# Swaps in an antibody Fv against a DUF7681 family protein

The target is a DUF7681 family protein from Streptosporangiales, possibly a single domain of it.

Target sequence: MIPASSLNRRFTHHPPISESRAKAHESVRAACLNLAHVLNTLMPDGHEKNKAIDALDETQFWANAAIARHSI

Starting Fv: VH: QVQLVQSGAEVKKPGSSVKVSCKAFGGNSIQIADSWVRQAPGQGLEWMGRIVPILDKTNYAQKFQGRVTLIADKSTNTAYMELSSLRSEDTAVYYCAGLFLGPSFTPGEIWGQGTMVTVSS VL: DIQMTQSPSSLSASVGDRVTITCRASQGNSRFLAWYQQKPEKAPKSLIYAATLLQSGVPSRFSGSGSGTDFTLTISSLQPEDFATYYCQQYYSNPWTFGGGTKVEIK

Predicted structure:
């Protein structure tokens, strides 16, 4: 029957690896931005809060580097 | 599920003080309100100040400095906003608001229902 | 203090229209900008936080963009329940400050 090849294409389609990597980077960015929002809201203003936010930006950098190095 | 419930409407005379309460209710994550915002009739939102409850560290808008006091009572999960030397221009709805964290660390913002404070002679 | 200049102060629109509201900060505002919706006699509702993050339960027709000093709230296809007043707020630097509001009215 003609539908078998059409059904096979529908059920075997997978997103490209570049799309999966883009989603991973987006997830890291959103997670870090959420944590930055929480820290900025809950902490008093001052040098220590600013250092915490800077460390979070560095965390995002290394997490993204890990994704890039280990993607196929 | 998480709620901030404010005290009822008040009518005050000029020169007096008002103390609005804001009590947190909810399941597993109870947050004390940390921020206060007011809105005069027909006007926009005006930030009054915030408190870091564990440290009792406050920041007030300059307009309210010296007249406003924010208090966090962790034993009752209740925040208070006290405004002194009331004037007719202080007639407004007063809101409390606070950050809560859902089970997946997804932040949310909860607002109280508002408390109308009317200052008239 | 960081002043937030919101524009327009009001607009008229029809259901299905794309609506764009802007806020400009008087000095650099990293990522800590929020958008609120308020209907008459109701508390404000958080729509967007951290300039771009959609609050849980908010429809995907709402989006936030911008950085630095210029920020935008977009409603891609206006719905009947979206007729309200919208406020931006910077929470980068104390004192936190609201924009003046944008009233979105039915045409």
């Amino acid at each position: 029957m003609i539908p078998a090849s059409s059904l096979n294409r529908r059920f075997t389609h997978h997103p490209p690896i570049s799309e999966s990597r883009a989603k991973a980077h987006e997830s890291v960015r959103a997670a870090c931005l959420n944590l930055a929002h929480v820290l900025n809201t809950l902490m008093p203003d001052g040098h220590e809060k600013n250092k915490a936010i800077d460390a979070l930006d560095e965390t995002q950098f290394w997490a993204n580097a890990a994704i890039a190095r280990h993607s196929i | 599920q998480v709620q901030l419930v404010q005290s009822g409407a008040e009518v005050k005379k000029p020169g007096s003080s008002v103390k609005v309460s804001c009590k947190a209710f909810g399941g597993n994550s109870i947050q004390i309100a940390d921020s206060w915002v007011r809105q005069a009739p027909g006007q926009g939102l005006e930030w009054m100040g915030r408190i870091v409850p564990i440290l009792d560290k406050t920041n007030y808008a300059q307009k309210f400095q010296g007249r406003v006091t924010l208090i966090a009572d962790k034993s009752t999960n209740t925040a208070y906003m006290e405004l002194s030397s009331l004037r007719s221009e202080d007639t407004a709805v007063y809101y409390c608001a606070g950050l809560f964290l859902g089970p997946s660390f997804t932040p949310g913002e909860i607002w109280g229902q508002g408390t109308m404070v009317t200052v008239s002679s | 203090d960081i002043q937030m200049t919101q524009s327009p102060s009001s607009l008229s629109a029809s259901v299905g229209d794309r609506v764009t509201i802007t806020c400009r900060a008087s000095q650099g505002n990293s990522r800590f900008l929020a958008w609120y919706q308020q209907k008459p006699e109701k508390a404000p509702k958080s729509l967007i936080y951290a300039a771009t993050l959609l609050q849980s339960g908010v429809p995907s027709r709402f989006s936030g963009s911008g950085s630095g000093t210029d920020f935008t709230l977009t409603i891609s296809s206006l719905q009947p329940e979206d007729f309200a007043t919208y406020y931006c707020q910077q929470y980068y630097s104390n004192p936190w400050t609201f924009g003046g509001g944008t009233k979105v009215e039915i045409k």

The site comprises a helical stretch from Arg29 to Leu42, a loop from Met43 to Asp45, and another helical stretch from Lys49 to Asp57. Binder residues are marked VH or VL, and unmarked residues are the target's. Numbering runs sequentially along each chain, without an antibody scheme.

All structures and outcomes here are computed, and none is measured in an assay. Each variant is compared with the parent sequence, meaning the best design up to that point.

## VH Leu101Phe + VL Phe32His + VL Tyr49Thr

Q: Is VH Leu101Phe + VL Phe32His + VL Tyr49Thr a predicted gain, loss or wash?

A: A large loss, with no reliable pose. In the parent, VH Leu101 touches Val38, VL Phe32 lies against Ala36, His37 and Asn40, and VL Tyr49 hydrogen-bonds to Asn34. Threonine is probably too short to replace that tyrosine.

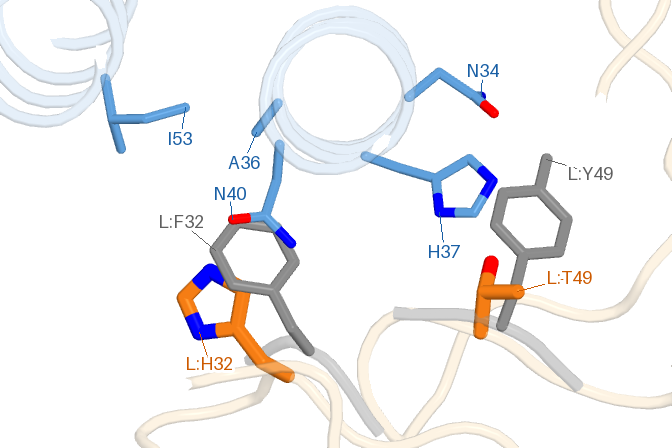
VL Phe32His and VL Tyr49Thr are overlaid on the parent pose near Asn34, His37 and Asn40, with old side chains gray, new ones orange and target residues blue. In every panel, a dashed line is a polar contact in that particular model; the text goes by what most predictions agree on, which may be fewer bonds.

## VH Leu99Ile + VH Phe105Tyr + VL Phe32Tyr

Q: Does VH Leu99Ile + VH Phe105Tyr + VL Phe32Tyr reduce predicted affinity?

A: Yes, sharply, leaving no dependable pose. The parent's VH Leu99 meets Val38, Thr41 and Leu42, while VH Phe105 meets Leu35 and Val38. Altered branching and added hydroxyls may fit poorly on this largely nonpolar surface.

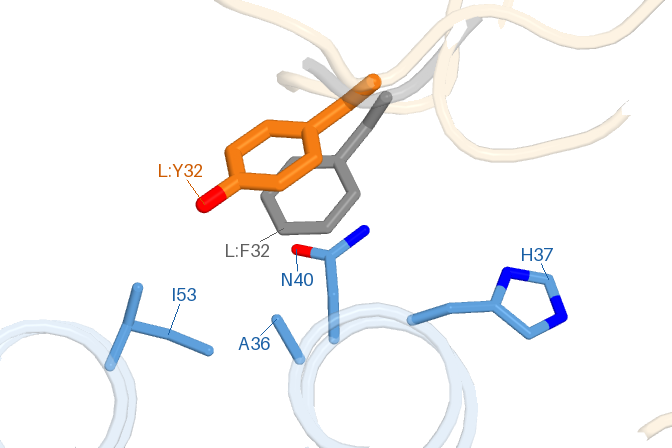
VL Phe32Tyr is overlaid on the parent pose beside Ala36, His37 and Asn40.

## VL Ser30Arg + VL Arg31Tyr + VL Tyr91Asp + VL Asn94Ser

Q: Is VL Ser30Arg + VL Arg31Tyr + VL Tyr91Asp + VL Asn94Ser expected to bind less or more avidly?

A: Far more avidly, and it becomes the parent sequence. In CDR-L1, VL Arg30 forms salt bridges with Asp54 and Asp57 and rests on Ile53, where serine had no steady contact. VL Tyr31 trades a salt bridge to Asp57 for a hydrogen bond and covers Ala36 as well as Leu33.

In CDR-L3, VL Asp91 gives up tyrosine's His37 contacts but keeps the backbone hydrogen bond with Asn40, and VL Ser94 holds Asp45 through a backbone bond. Elsewhere, VL Phe32 reaches Ile53 and VL Thr52 bonds to Arg29, while VH loses some packing. Pairing arginine with both aspartates plausibly helps, though no swap is isolated.

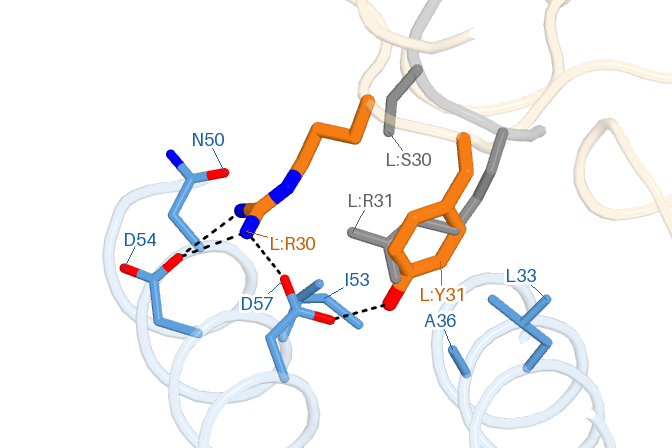
VL Ser30Arg and VL Arg31Tyr are shown with Leu33, Ile53, Asp54 and Asp57.

## VH Lys57Arg + VL Arg30Ser + VL Tyr31Arg + VL Ser94Gln

Q: True or false: VH Lys57Arg + VL Arg30Ser + VL Tyr31Arg + VL Ser94Gln costs predicted binding.

A: True, a great deal, and the pose moves. VL Ser30 loses both salt bridges, and VL Arg31 pairs with Asp57 without tyrosine's packing. VH Arg57 settles on Pro44, and VL Gln94 keeps the Asp45 bond. Where the positive charge sits in CDR-L1 appears to matter.

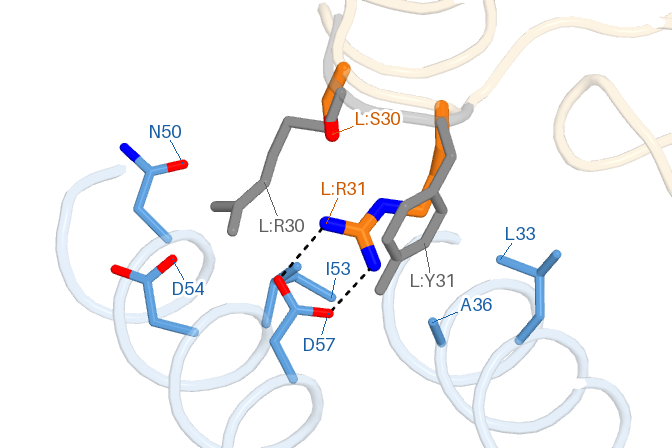
VL Arg30Ser and VL Tyr31Arg are shown with Leu33, Asp54 and Asp57.

## VL Phe32Ser + VL Tyr92Asn + VL Ser94Tyr

Q: If we make VL Phe32Ser + VL Tyr92Asn + VL Ser94Tyr, do we lose predicted affinity?

A: Yes, it falls steeply, and no credible pose emerges. The parent's VL Tyr92 leans on Lys49 and hydrogen-bonds to Asn50, while VL Phe32 spans Ala36, Asn40 and Ile53. Small polar replacements probably leave gaps, and VL Tyr94 adds bulk near Asp45.

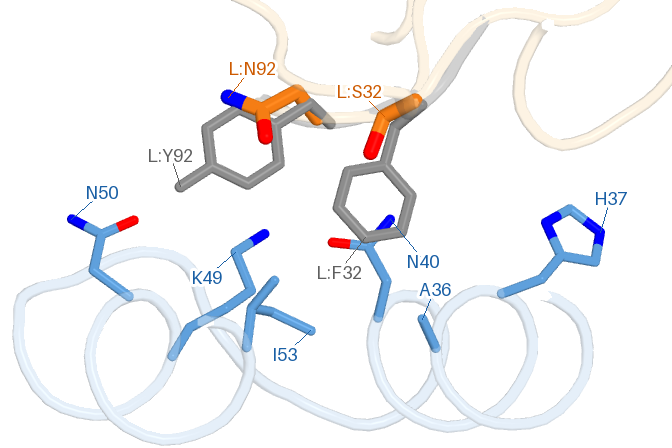
VL Phe32Ser and VL Tyr92Asn are overlaid on the parent pose near Asn40, Lys49 and Ile53.

## VH Leu99Ile + VL Tyr31Gly + VL Phe32His + VL Thr52Ser

Q: Would VH Leu99Ile + VL Tyr31Gly + VL Phe32His + VL Thr52Ser improve our hit in the prediction?

A: No, it is a major setback with an uncertain pose. Glycine removes the VL Tyr31 ring that covers Leu33 and Ala36, and histidine makes its neighbour more polar, likely weakening nonpolar packing. The other swaps alter residues touching Thr41 and Arg29.

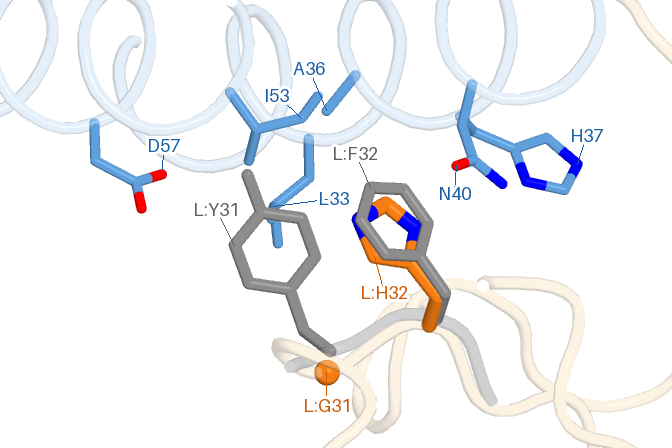
VL Tyr31Gly and VL Phe32His are overlaid on the parent pose near Leu33, Ala36 and Asp57.

## VH Lys57Tyr + VL Phe32Met + VL Leu53His + VL Ser94Gln

Q: Gain, loss or wash: what is predicted for VH Lys57Tyr + VL Phe32Met + VL Leu53His + VL Ser94Gln?

A: A heavy loss. VL Met32 keeps only Ile53, and VL His53 exchanges packing on Leu33 and Asn34 for a hydrogen bond to Asn34. VL Arg30 also leaves Ile53. New packing by VH Tyr57 on Pro44 and VL Gln94 on Asp45 apparently cannot compensate.

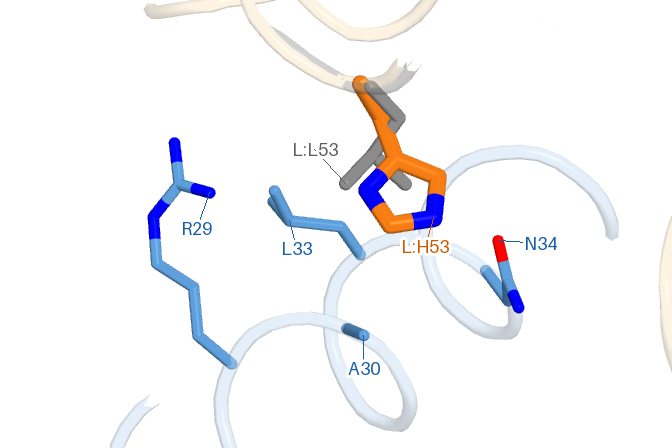
VL Leu53His is shown with Ala30, Leu33 and Asn34.

## VH Leu55Ile + VL Phe32Ala + VL Thr52Ser + VL Tyr92Asp

Q: Does VH Leu55Ile + VL Phe32Ala + VL Thr52Ser + VL Tyr92Asp lower computed affinity?

A: Yes, greatly, and the Fv cannot be placed reliably. VH Leu55 only grazes Leu42 in the parent, so losing two rings is the likelier cause. Aspartate could attract Lys49, but lacks tyrosine's broad packing surface.

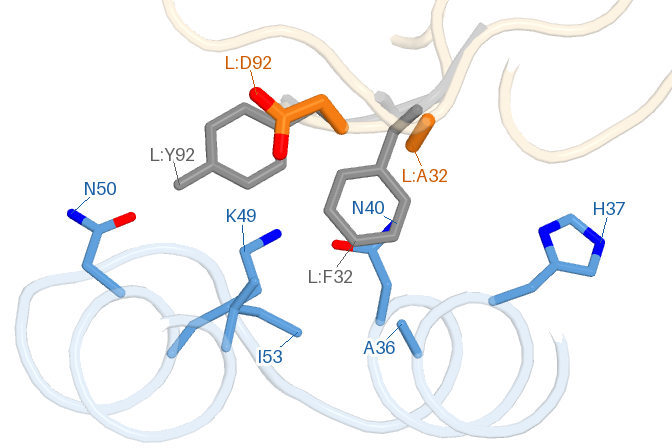
VL Phe32Ala and VL Tyr92Asp are overlaid on the parent pose near Asn40, Lys49 and Ile53.

## VL Arg30His + VL Tyr31Ala + VL Tyr92Gly

Q: Does the modelled VL Arg30His + VL Tyr31Ala + VL Tyr92Gly variant bind less or more avidly?

A: Much less avidly, without a settled pose. Histidine is shorter than arginine and mostly neutral, so it probably cannot bridge Asp54 and Asp57. Both tyrosines also go, along with hydroxyls able to bond to Asp57 and Asn50.

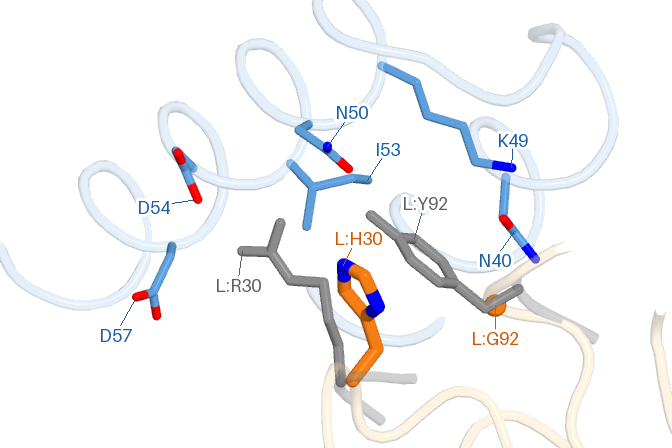
VL Arg30His and VL Tyr92Gly are shown with Lys49, Asn50, Asp54 and Asp57.

## VH Thr58Pro + VH Pro107Val + VL Tyr31Lys

Q: True or false: VH Thr58Pro + VH Pro107Val + VL Tyr31Lys is expected to sacrifice binding.

A: True, by a wide margin, and the pose is unresolved. The parent's VH Pro107 nestles against Asn34, His37 and Val38, and VL Tyr31 covers Leu33. VH Thr58 has no steady contact, but adding one proline and removing another could reshape both VH loops.

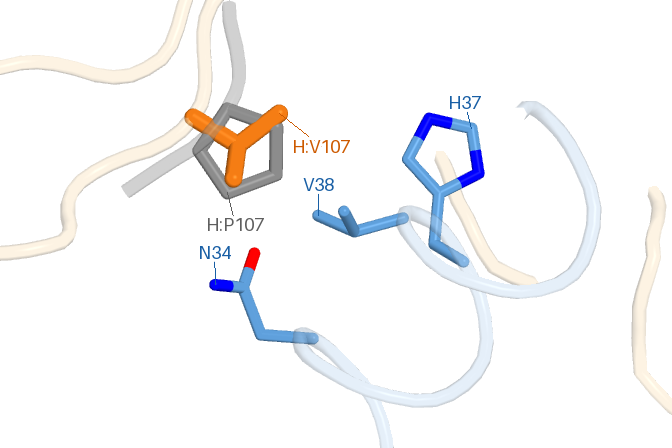
VH Pro107Val is shown with Asn34, His37 and Val38.

## VL Phe32Lys + VL Leu53Phe + VL Tyr92Ser

Q: With VL Phe32Lys + VL Leu53Phe + VL Tyr92Ser, do we lose modelled affinity?

A: Yes, it drops a long way, with no trustworthy pose. Lysine brings charge toward nonpolar Ala36 and Ile53, and serine removes the ring beside Lys49. Phenylalanine may crowd the spot VL Leu53 fills against Ala30, Leu33 and Asn34.

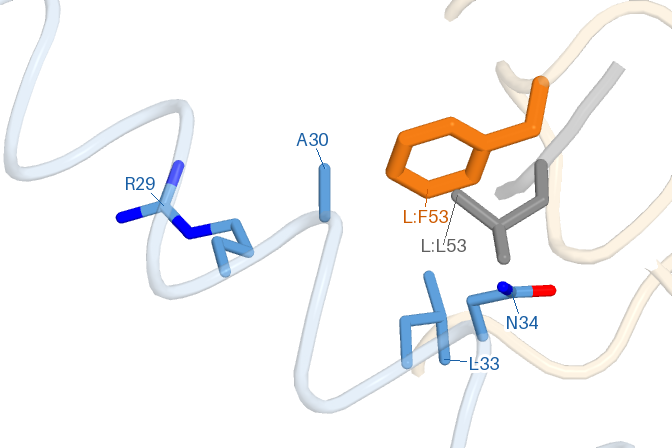
VL Leu53Phe is shown with Ala30, Leu33 and Asn34.

## VH Leu99Tyr + VH Leu101Ile + VL Arg30Met + VL Asp91Asn

Q: Would VH Leu99Tyr + VH Leu101Ile + VL Arg30Met + VL Asp91Asn be a predicted improvement?

A: No, a large setback. VH Tyr99 adds His37 contact, VH Ile101 closes on Val38, and VL Asn91 keeps the Asn40 bond. Uncharged VL Met30, however, loses Ile53 and both salt bridges, and VH Pro107 leaves Asn34. These losses seem to outweigh the additions.

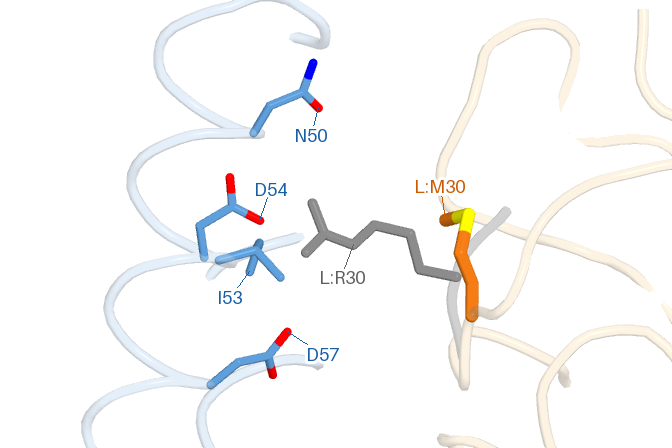
VL Arg30Met is shown with Ile53, Asp54 and Asp57.

## VL Phe32Tyr + VL Tyr49Phe + VL Leu53Asp + VL Ser93Leu

Q: Does VL Phe32Tyr + VL Tyr49Phe + VL Leu53Asp + VL Ser93Leu compute as a gain, loss or wash?

A: A severe loss, with no firm pose. VL Phe49 lacks tyrosine's hydroxyl for bonding to Asn34, and VL Asp53 puts charge where leucine meets Leu33. Either could hurt, as could enlarging VL Phe32 or VL Ser93, which just brushes Asp45.

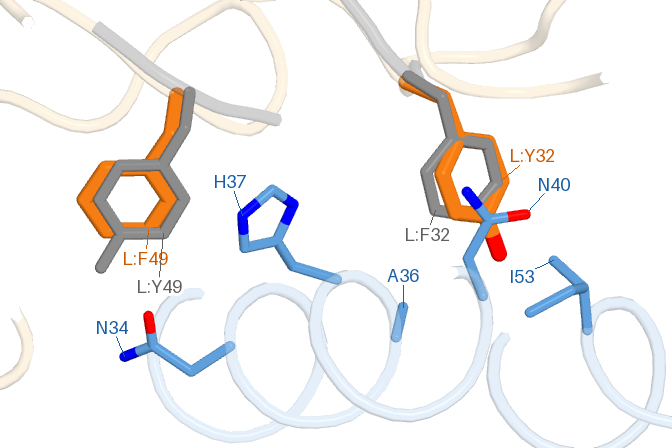
VL Phe32Tyr and VL Tyr49Phe are overlaid on the parent pose near Asn34, His37 and Asn40.

## VH Gln31Arg + VL Tyr31Lys + VL Asp91Thr + VL Ser94Gln

Q: Is VH Gln31Arg + VL Tyr31Lys + VL Asp91Thr + VL Ser94Gln expected to reduce affinity?

A: Yes, considerably. VL Lys31 keeps Leu33 but loses Ala36 and Asp57, suggesting that charge cannot replace the ring. VL Gln94 touches Asp45 without the backbone bond, and VL Thr52 loses its Arg29 bond. VL Thr91 still bonds to Asn40, and VH Arg31 stays out of contact.

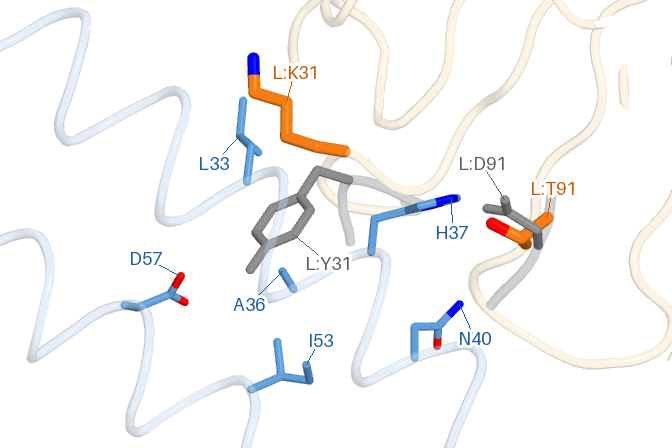
VL Tyr31Lys and VL Asp91Thr are shown with Leu33, Ala36, Asn40 and Asp57.

## VH Arg50Phe + VH Leu99His + VL Tyr49Leu

Q: Is VH Arg50Phe + VH Leu99His + VL Tyr49Leu predicted to bind less or more avidly than the parent?

A: Far less avidly, in a shifted pose. VH Phe50 touches Thr41 but cannot make arginine's hydrogen bond to its backbone. VH His99 leaves Thr41, VL Leu49 leaves Asn34 and His37, and VH Pro107 slips off His37 and Val38. Fresh contacts elsewhere apparently do not make up for this.

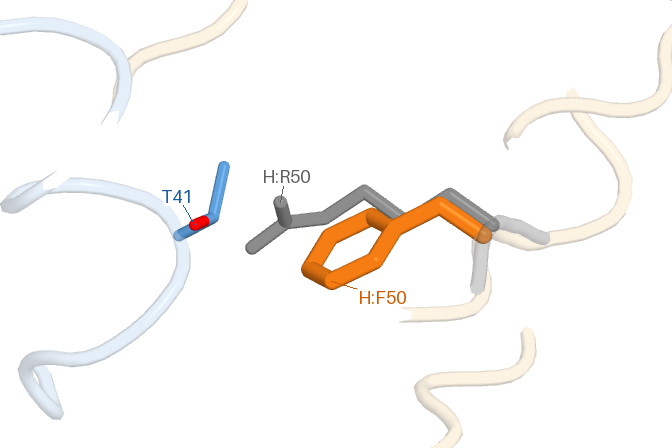
VH Arg50Phe is shown beside Thr41, with the parent overlaid on the new pose.

## VH Pro107Arg + VL Phe32Tyr + VL Ala50Leu + VL Tyr92Leu

Q: True or false: VH Pro107Arg + VL Phe32Tyr + VL Ala50Leu + VL Tyr92Leu costs computed binding.

A: True, much is lost, and no convincing pose remains. Bulkier side chains may crowd the helix where VH Pro107 meets His37, VL Phe32 meets Ala36 and VL Ala50 skims Leu33. VL Leu92 also has no hydroxyl to offer Asn50.

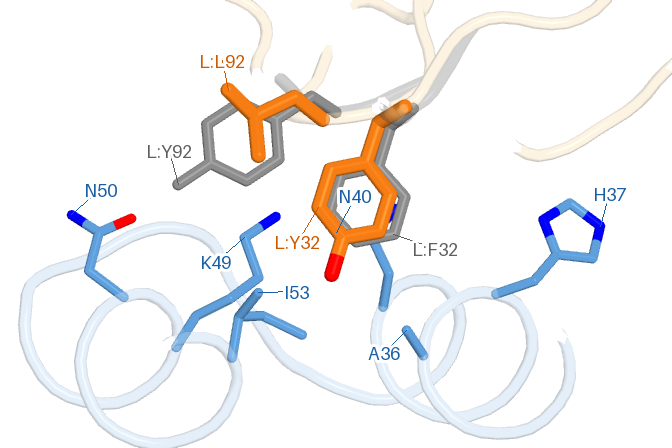
VL Phe32Tyr and VL Tyr92Leu are overlaid on the parent pose near Asn40, Lys49 and Asn50.

## VH Lys57Arg + VL Leu33Val + VL Thr52Val

Q: If we make VH Lys57Arg + VL Leu33Val + VL Thr52Val, does predicted affinity fall?

A: No, it rises, and this variant becomes the parent sequence. VH Arg57 rests on Pro44, which lysine hardly reached. VL Val52 keeps threonine's packing on Arg29 without the hydrogen bond, and VL Tyr92 gains contact with Asn40. VL Val33, like leucine, has no steady target contact. Better packing may explain the gain, but VH Lys57Arg also appeared in a losing variant, and no swap can take sole credit.

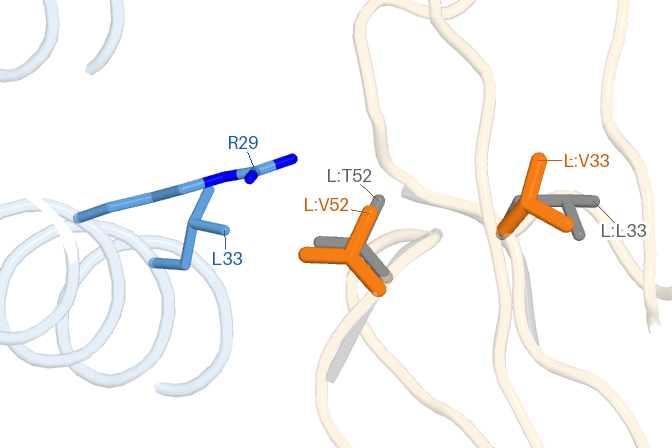
VL Leu33Val and VL Thr52Val are shown with the target's Arg29 and Leu33.

## VH Leu99Gly + VL Arg30Asn + VL Tyr49Arg + VL Asp91Gly

Q: Would moving to VH Leu99Gly + VL Arg30Asn + VL Tyr49Arg + VL Asp91Gly improve our modelled hit?

A: No, it is a big setback with no secure pose. The swaps remove the leucine against His37 and Thr41, the charge facing Asp54 and Asp57, and the ring against Asn34. Two new glycines may also loosen the CDR3 loops.

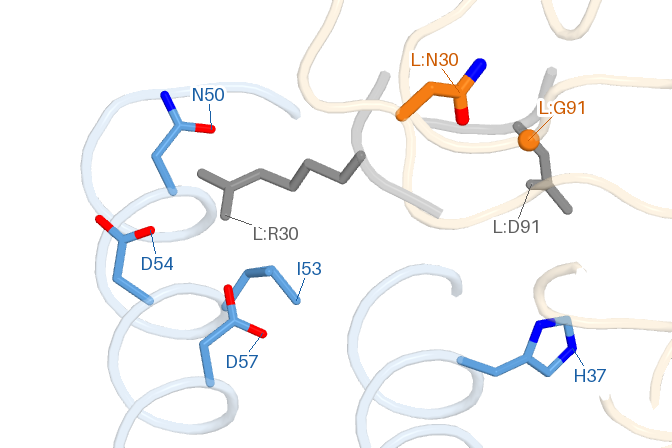
VL Arg30Asn and VL Asp91Gly are shown with His37, Ile53, Asp54 and Asp57.

## The resulting design

The best design carries VH Lys57Arg + VL Ser30Arg + VL Arg31Tyr + VL Leu33Val + VL Thr52Val + VL Tyr91Asp + VL Asn94Ser. It is predicted to bind far better than the starting Fv, with moderate confidence in the modelled interface.

Final sequence: VH: QVQLVQSGAEVKKPGSSVKVSCKAFGGNSIQIADSWVRQAPGQGLEWMGRIVPILDRTNYAQKFQGRVTLIADKSTNTAYMELSSLRSEDTAVYYCAGLFLGPSFTPGEIWGQGTMVTVSS VL: DIQMTQSPSSLSASVGDRVTITCRASQGNRYFVAWYQQKPEKAPKSLIYAAVLLQSGVPSRFSGSGSGTDFTLTISSLQPEDFATYYCQQDYSSPWTFGGGTKVEIK

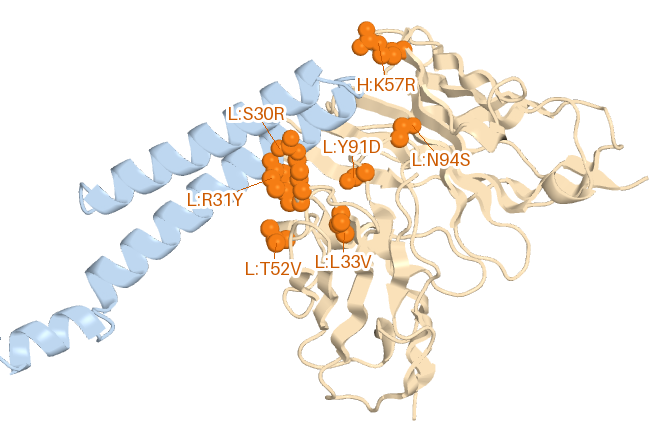
The whole final complex shows the target in pale blue, the binder in pale orange and side chains that differ from the start as orange spheres.

## What this target wants

Because swaps always came in groups, these preferences are inferences. The predictions favor an interface carried mainly by VL, with arginine at VL 30 facing Asp54 and Asp57. They favor four aromatic rings: VL Tyr31 at Leu33 and Asp57, VL Phe32 across Ala36, Asn40 and Ile53, VL Tyr49 at Asn34 and His37, and VL Tyr92 at Lys49 and Asn50.

Compact nonpolar side chains suit the helix face, with VL Val52 at Arg29, VL Leu53 at Leu33, VH Pro107 at Val38 and VH Leu99 at Thr41. VH Arg57 covers Pro44, while VL Asp91 and VL Ser94 make backbone hydrogen bonds with Asn40 and Asp45.

The predictions argue against removing or relocating the VL Arg30 charge, replacing the four rings even with close relatives, or trading nonpolar packing on the helices for polar contacts.